This site asks a binder to cover aromatic and aliphatic side chains while accommodating the charged groups and exposed backbone that lie among them. It spans strands, loops and helices of an HTH LytTR-type domain-containing protein.

Target sequence: MGDIRFFGMKPSGNRGDKSAYVELSIDDLYTIDKYNDTTVAYNTKMGMFLPVNSLEGYNICLEKHGFTNLDTTNVTNLKNIDKVEVTPYGVKVHFADGTYTTASRYKYRQFLKGLPKKPPE

Starting design: GAKELLKRIKKLIKKADALTEEAKKYSENDELFFFWVAAMKVANSAIVLEAMVEKAIEEGEDLEKYAKKLKRLEKRYKKTKKKFEKKLKKVLQ

The two are predicted to dock like this:
Amino acid sequence: MGDIRFFGMKPSGNRGDKSAYVELSIDDLYTIDKYNDTTVAYNTKMGMFLPVNSLEGYNICLEKHGFTNLDTTNVTNLKNIDKVEVTPYGVKVHFADGTYTTASRYKYRQFLKGLPKKPPE
Amino acid sequence: GAKELLKRIKKLIKKADALTEEAKKYSENDELFFFWVAAMKVANSAIVLEAMVEKAIEEGEDLEKYAKKLKRLEKRYKKTKKKFEKKLKKVLQ
């Protein structure tokens, strides 16, 4: 039973306080996004959390679970994508809760063309 | 060899998963909660290491750095388990 399990830490929480920590499943994750110059964040069905451990090598495991880089800023769970919005300025990838991430045009053509498109507004 | 390295990693995953489940039972106790976090971190690192080694074998990569990572992870497991059991014994007295 070698399933990856995650703890995330609330961005406003204290490291010494157990209430700052949330157990997450891999299916809860929408993305792992660049958060600032030195860290990434988990964007999830329950909000945004920070990693509590090194993510070195996680890409290999995440790929097996349907994650891929959609651009240089994120690793996205393709299974959780709701709709794709293609604009002249870029590609937005929407999740069921109304949040989104971005994709390069190359990654859109490679992975996303068959997904439902967001209607024009 | 490669088979022996993977066998050791799988054994560590099993041990770390078991420690995670045991520590989870006491997660409502403030003094014991963080052993659940620590055990899960070891389990996750071991699962990632297995995937890295499997890929390295496929690509014909030297495995020495992964064996060193495994040795460090086994030490983290043993330390976490020892500390957890010591604290748990005090709590249950």
């Amino acid at each position: 039973m070698g399933d990856i399990r995650f703890f995330g830490m609330k961005p406003s929480g204290n490291r010494g306080d157990k209430s700052a920590y949330v157990e997450l499943s891999i299916d809860d994750l929408y993305t792992i996004d660049k958060y600032n110059d030195t860290t990434v964040a988990y964007n999830t069905k329950m909000g945004m959390f920070l990693p509590v451990n090194s993510l070195e090598g996680y890409n290999i495991c995440l790929e097996k679970h349907g994650f891929t880089n959609l651009d240089t800023t994120n690793v996205t769970n393709l299974k959780n994508i709701d709709k794709v919005e293609v604009t002249p300025y870029g590609v937005k990838v929407h999740f069921a809760d109304g949040t989104y991430t971005t994709a390069s045009r190359y990654k859109y053509r490679q992975f996303l063309k068959g997904l439902p498109k967001k209607p024009p507004e | 060899g490669a088979k022996e390295l993977l066998k050791r990693i799988k054994k560590l995953i099993k041990k770390a998963d078991a420690l995670t489940e045991e520590a989870k039972k006491y997660s409502e106790n403030d003094e014991l909660f963080f052993f659940w976090v620590a055990a899960m971190k070891v389990a996750n690192s071991a699962i990632v290491l297995e995937a890295m080694v499997e890929k390295a074998i496929e690509e014909g990569e030297d495995l020495e750095k992964y064996a060193k990572k495994l040795k460090r992870l086994e030490k983290r497991y043993k330390k976490t388990k020892k500390k957890f059991e010591k604290k748990l014994k005090k709590v249950l007295q």

The binder was a 93-residue helical miniprotein that met the target mainly through its second helix. All structures and outcomes were computed, and none was confirmed by experiment.

## Variant 1: F34L and K69R

In the starting design, F34 on helix 2 rested against target G16 and Y21, and K69 on helix 3 formed a salt bridge with target E56. With both mutated, computed binding went down sharply, and no reliable pose emerged. Arginine keeps the positive charge, so the lost aromatic ring was the likelier cause, although the mutations were not separated.

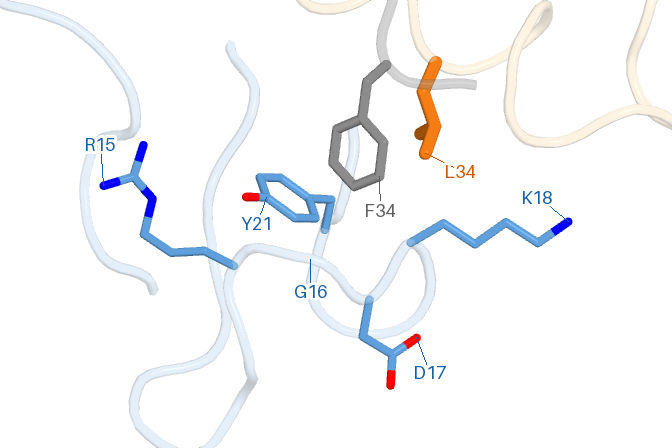
F34L, overlaid on the earlier pose near target G16 and Y21, with the old side chain gray, the new one orange and target residues blue. Each close-up shows one of several predicted models, with close polar atoms joined by dashes; some don't hold up in repeat predictions, and the text doesn't count them.

## Variant 2: D17R and A51S

Binder D17 on helix 1 paired with target R5, and A51 on helix 2 touched target I60. The variant outperformed the starting design in silico and became the current lead. R17 gave up the salt bridge and only grazed target D3 and I4, while S51 reached both I60 and C61. The charge reversal may have suited the acidic D3, but neither mutation could be credited individually.

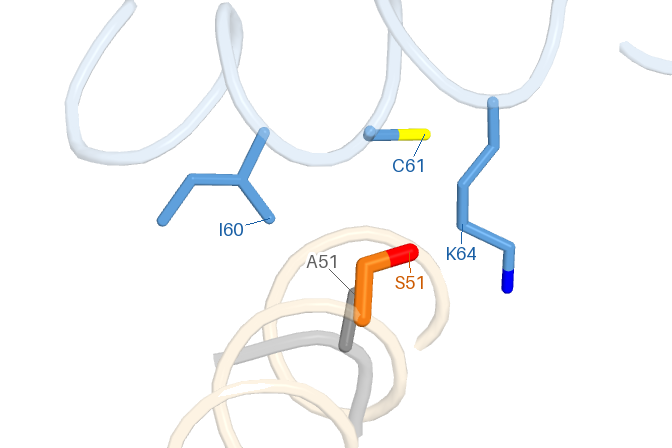
A51S beside target I60, C61 and K64.

## Variant 3: E28Y

E28, in the binder's loop between helices 1 and 2, made a backbone hydrogen bond to target K18. The predicted effect of tyrosine was neutral, and the lead was kept. The bond persisted, probably because it needed no particular side chain, and binder S27 added another to K18.

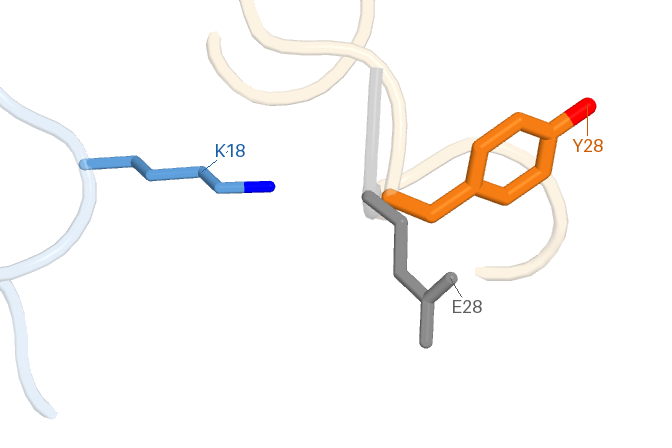
E28Y next to target K18.

## Variant 4: F33H

F33, near the start of helix 2, lay against target F7, K18 and Y21. With histidine there, the variant underperformed badly in silico and could not be placed with confidence. The smaller, more polar ring presumably made a poor partner for two aromatics and the aliphatic stem of a lysine.

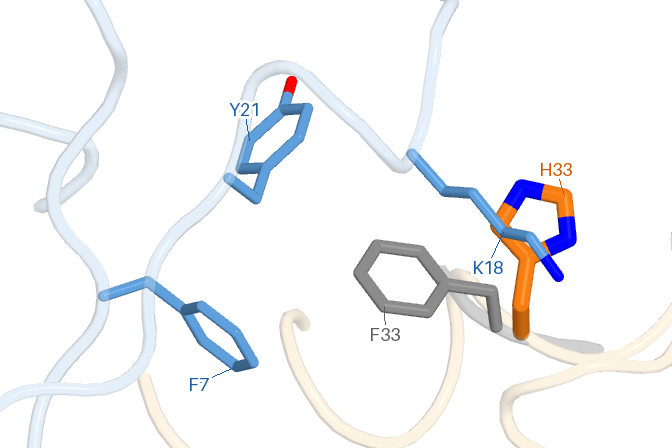
F33H superimposed on the earlier pose, with target F7, K18 and Y21.

## Variant 5: W36V

W36 on helix 2 spanned target F7 and E23. Computed binding went down when it became valine. V36 still touched F7 but no longer reached E23, and new hydrogen bonds elsewhere did not compensate. The broad indole probably covered surface that a short, branched side chain could not.

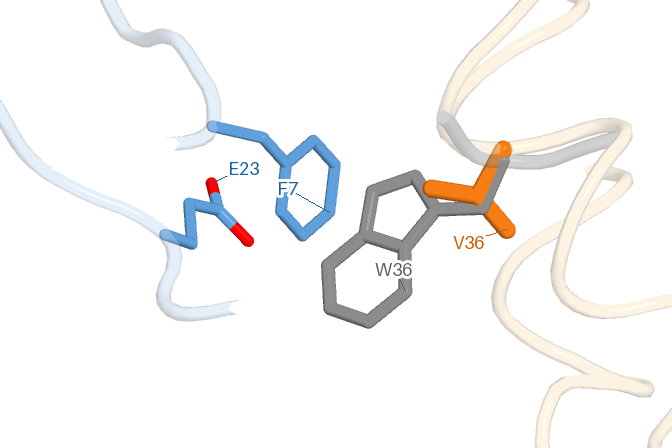
W36V with target F7 and E23.

## Variant 6: F33M and M40I

Binder F33 contacted target F7, K18 and Y21, while M40, two turns along the helix, lay across target R5, F6, F7 and E23. The predicted effect was strongly negative, with no dependable pose. Both replacements were hydrophobic, which suggested that shape mattered as well, at one position or both.

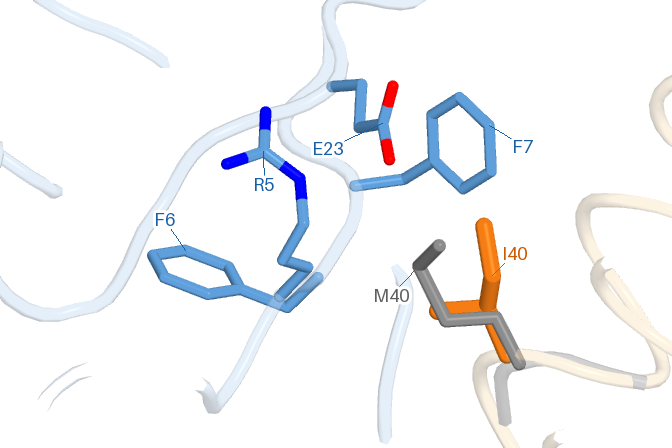
M40I overlaid on the earlier pose, near target R5, F6, F7 and E23.

## Variant 7: K24Y and F33Q

K24 on helix 1 formed a salt bridge with target E23, and F33 sat against target F7, K18 and Y21. Computed binding fell steeply, and the complex became uncertain. The variant had removed both a charge pair and an aromatic contact; given the histidine result, losing F33 may have been enough.

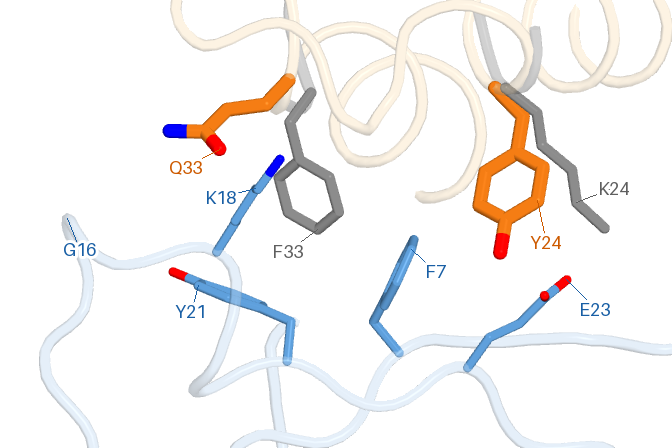
K24Y and F33Q superimposed on the earlier pose, with target F7, K18, Y21 and E23.

## Variant 8: F33Q and M40Q

Glutamine replaced both F33 and M40, which flanked target F7 and also reached Y21 and F6, respectively. This variant fell far short of the current lead in silico and yielded no trustworthy pose. Polar amides probably suited the aromatic surface poorly, though the share due to M40Q was unknown.

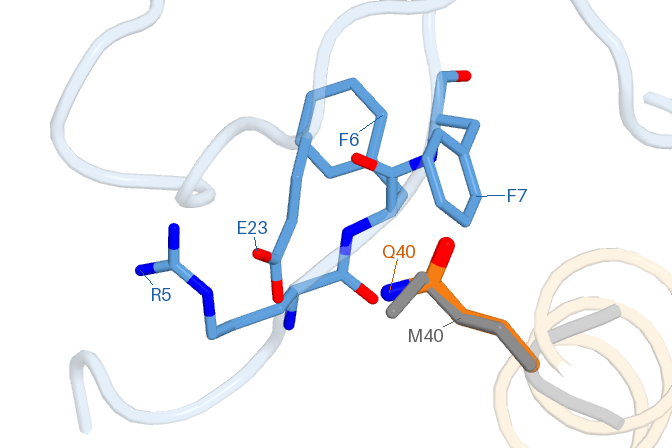
M40Q laid onto the earlier pose, beside target R5, F6, F7 and E23.

## Variant 9: F33M

Methionine alone replaced binder F33 against target F7, K18 and Y21. The predicted effect was large and negative, and the binder had no well-defined placement. This mutation was thus sufficient to account for variant 6. Since histidine and methionine both underperformed, the position appeared to need a ring that was flat and nonpolar.

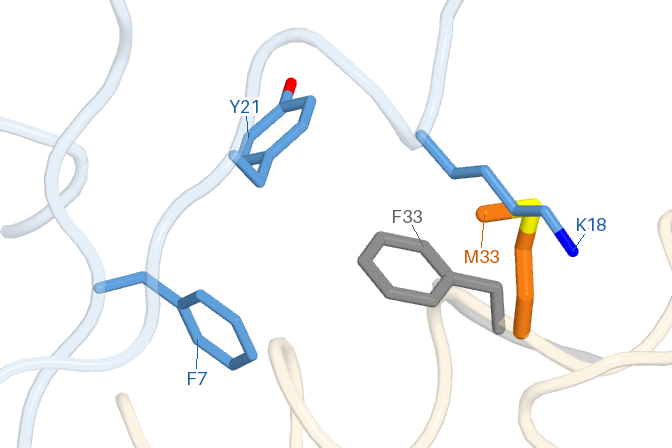
F33M overlaid on the earlier pose, with target F7, K18 and Y21.

## Variant 10: F34L and M52Q

In the current lead, F34 touched target G16, D17, K18 and Y21, and M52, farther along helix 2, touched target G57. Computed binding dropped heavily, leaving no credible pose. Both variants containing F34L had now fared alike, which pointed to the missing ring, although each carried a second mutation.

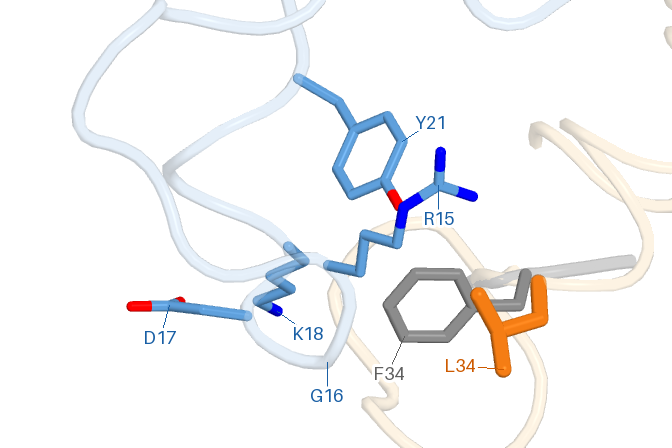
F34L superimposed on the earlier pose, near target G16, D17, K18 and Y21.

## Variant 11: N44F

N44, midway along helix 2, hydrogen-bonded to the backbone of target R5. With phenylalanine there, computed binding went up, and this variant became the current lead, retaining D17R and A51S. F44 nestled against target I4, F6 and N53. Binder I47 also met I4, and R17 touched target G2 and hydrogen-bonded to the D3 backbone. Burying nonpolar surface was apparently worth more than the asparagine's hydrogen bond.

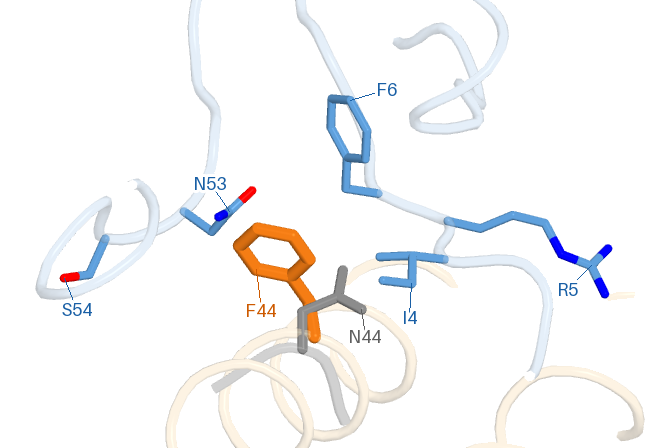
N44F among target I4, R5, F6 and N53.

## Variant 12: A43S

A43 on helix 2 had no persistent contact with the target. Serine left computed binding essentially unchanged and was not carried forward. S43 also stayed clear of the target, so its hydroxyl probably had nothing to contribute.

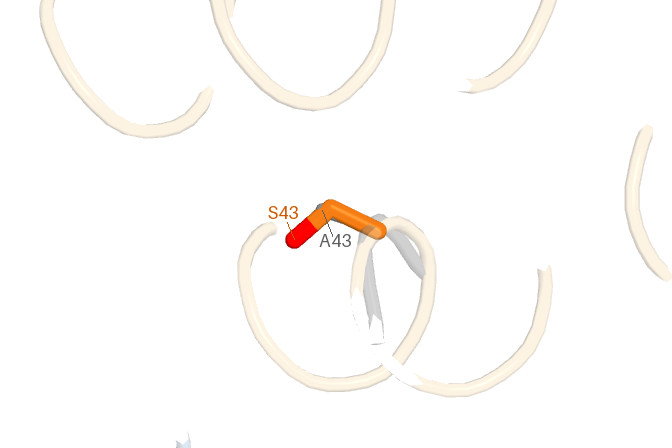
A43S, with no target residue close enough to be drawn.

## Variant 13: V48Y

V48 on helix 2 fitted against G57, Y58 and C61 of the target. The tyrosine variant underperformed by a wide margin in silico. Y48 lay against E56 and G57 and hydrogen-bonded to the E56 backbone, but lost Y58 and C61. Binder F44 also traded target N53 for Y58. The ring was probably too large for the valine's niche and disturbed the neighboring packing.

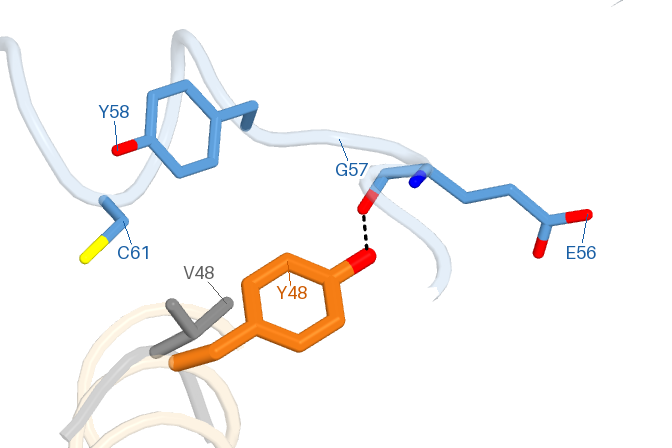
V48Y with target E56, G57, Y58 and C61.

## Variant 14: K3E and E28D

K3 on helix 1 made no lasting target contact, and binder E28 held its backbone hydrogen bond to target K18. The predicted effect was negligible, so the lead stood. E3 remained away from the interface and D28 kept the bond, consistent with neither side chain mattering much.

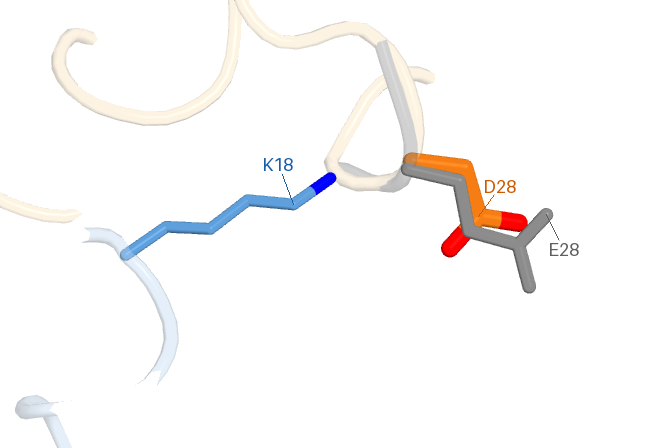
E28D next to target K18.

## Variant 15: F34W and S51A

Binder F34 touched target G16 and Y21, and S51 touched target I60, C61 and K64. The variant matched the current lead in silico and was not adopted. W34 additionally reached target D17 and K18, while A51 kept all of the serine's partners. Unless the effects cancelled, position 34 accepted a larger aromatic and the hydroxyl at 51 was dispensable.

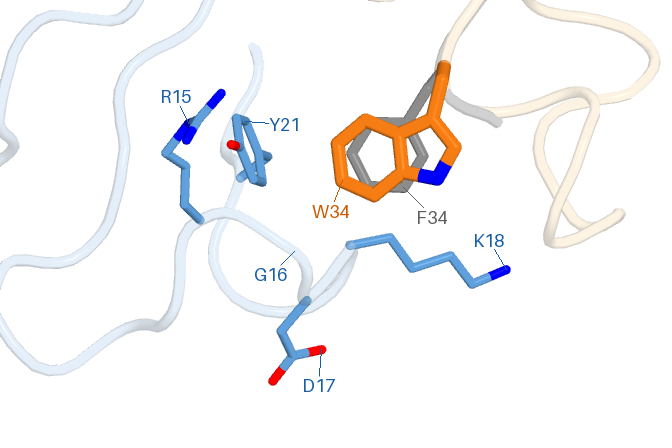
F34W near target G16, D17, K18 and Y21.

## Variant 16: M40S

Binder M40 stretched over target R5, F6, F7 and E23. Computed binding held roughly level with serine, and the lead was retained. S40 touched only F7, so the contacts did not explain this tolerance. Nearby F44 may have supplied enough packing in this lead.

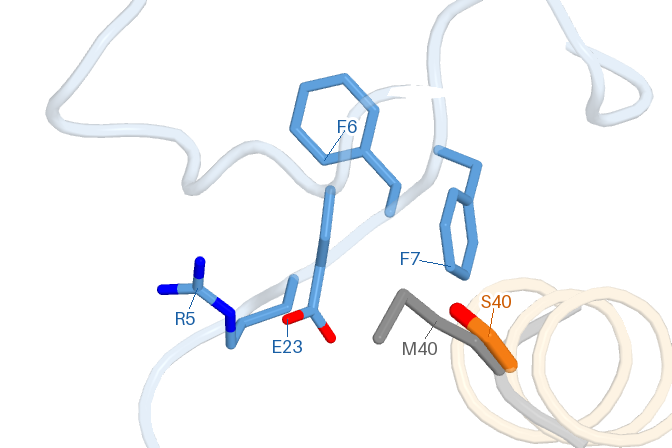
M40S with target R5, F6, F7 and E23.

## Variant 17: E28R

Arginine reversed the charge of binder E28, whose backbone bonded to target K18. The predicted effect was neutral, and the mutation was not kept. The bond survived, as it had with tyrosine and aspartate, suggesting that only the main chain mattered here.

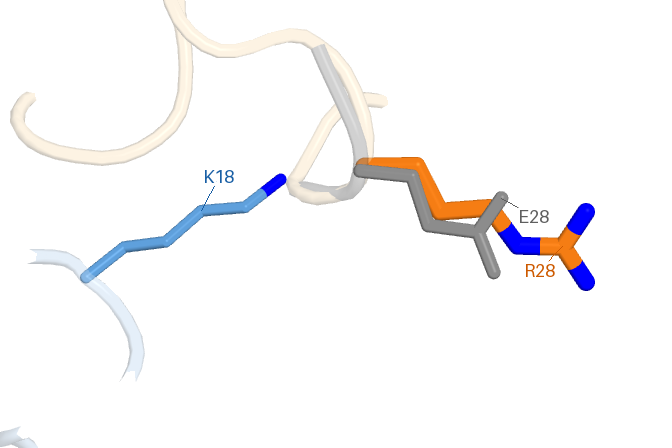
E28R beside target K18.

## What the predictions favored

The best design was variant 11, carrying D17R, A51S and N44F. It far outperformed the starting design in silico, and its interface was predicted with confidence.

Final design: GAKELLKRIKKLIKKARALTEEAKKYSENDELFFFWVAAMKVAFSAIVLESMVEKAIEEGEDLEKYAKKLKRLEKRYKKTKKKFEKKLKKVLQ

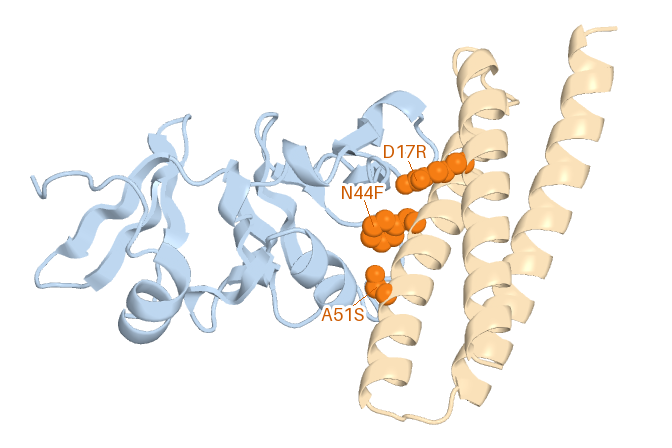
The final complex, with the target pale blue, the binder pale orange and the side chains of D17R, N44F and A51S as orange spheres.

The predictions favored aromatic side chains along binder helix 2: phenylalanine at 33 against target K18 and Y21, probably phenylalanine or tryptophan at 34 by target G16 and Y21, tryptophan at 36 over target F7 and E23, and phenylalanine at 44 against target I4 and F6. Facing the target helix, compact residues fitted, with valine at 48 and serine or alanine at 51.

Around this core, the best design kept salt bridges from binder K24, D30, E54 and K69 to target E23, K18, K64 and E56, respectively, though none was tested alone. Binder R17 reached the target's N-terminal loop, but its benefit was never isolated. Position 28 tolerated varied side chains, and 40 and 43 each accepted serine once F44 was present.

The predictions argued against replacing F33, shrinking W36, placing a bulky ring at 48 and, less certainly, using leucine at 34.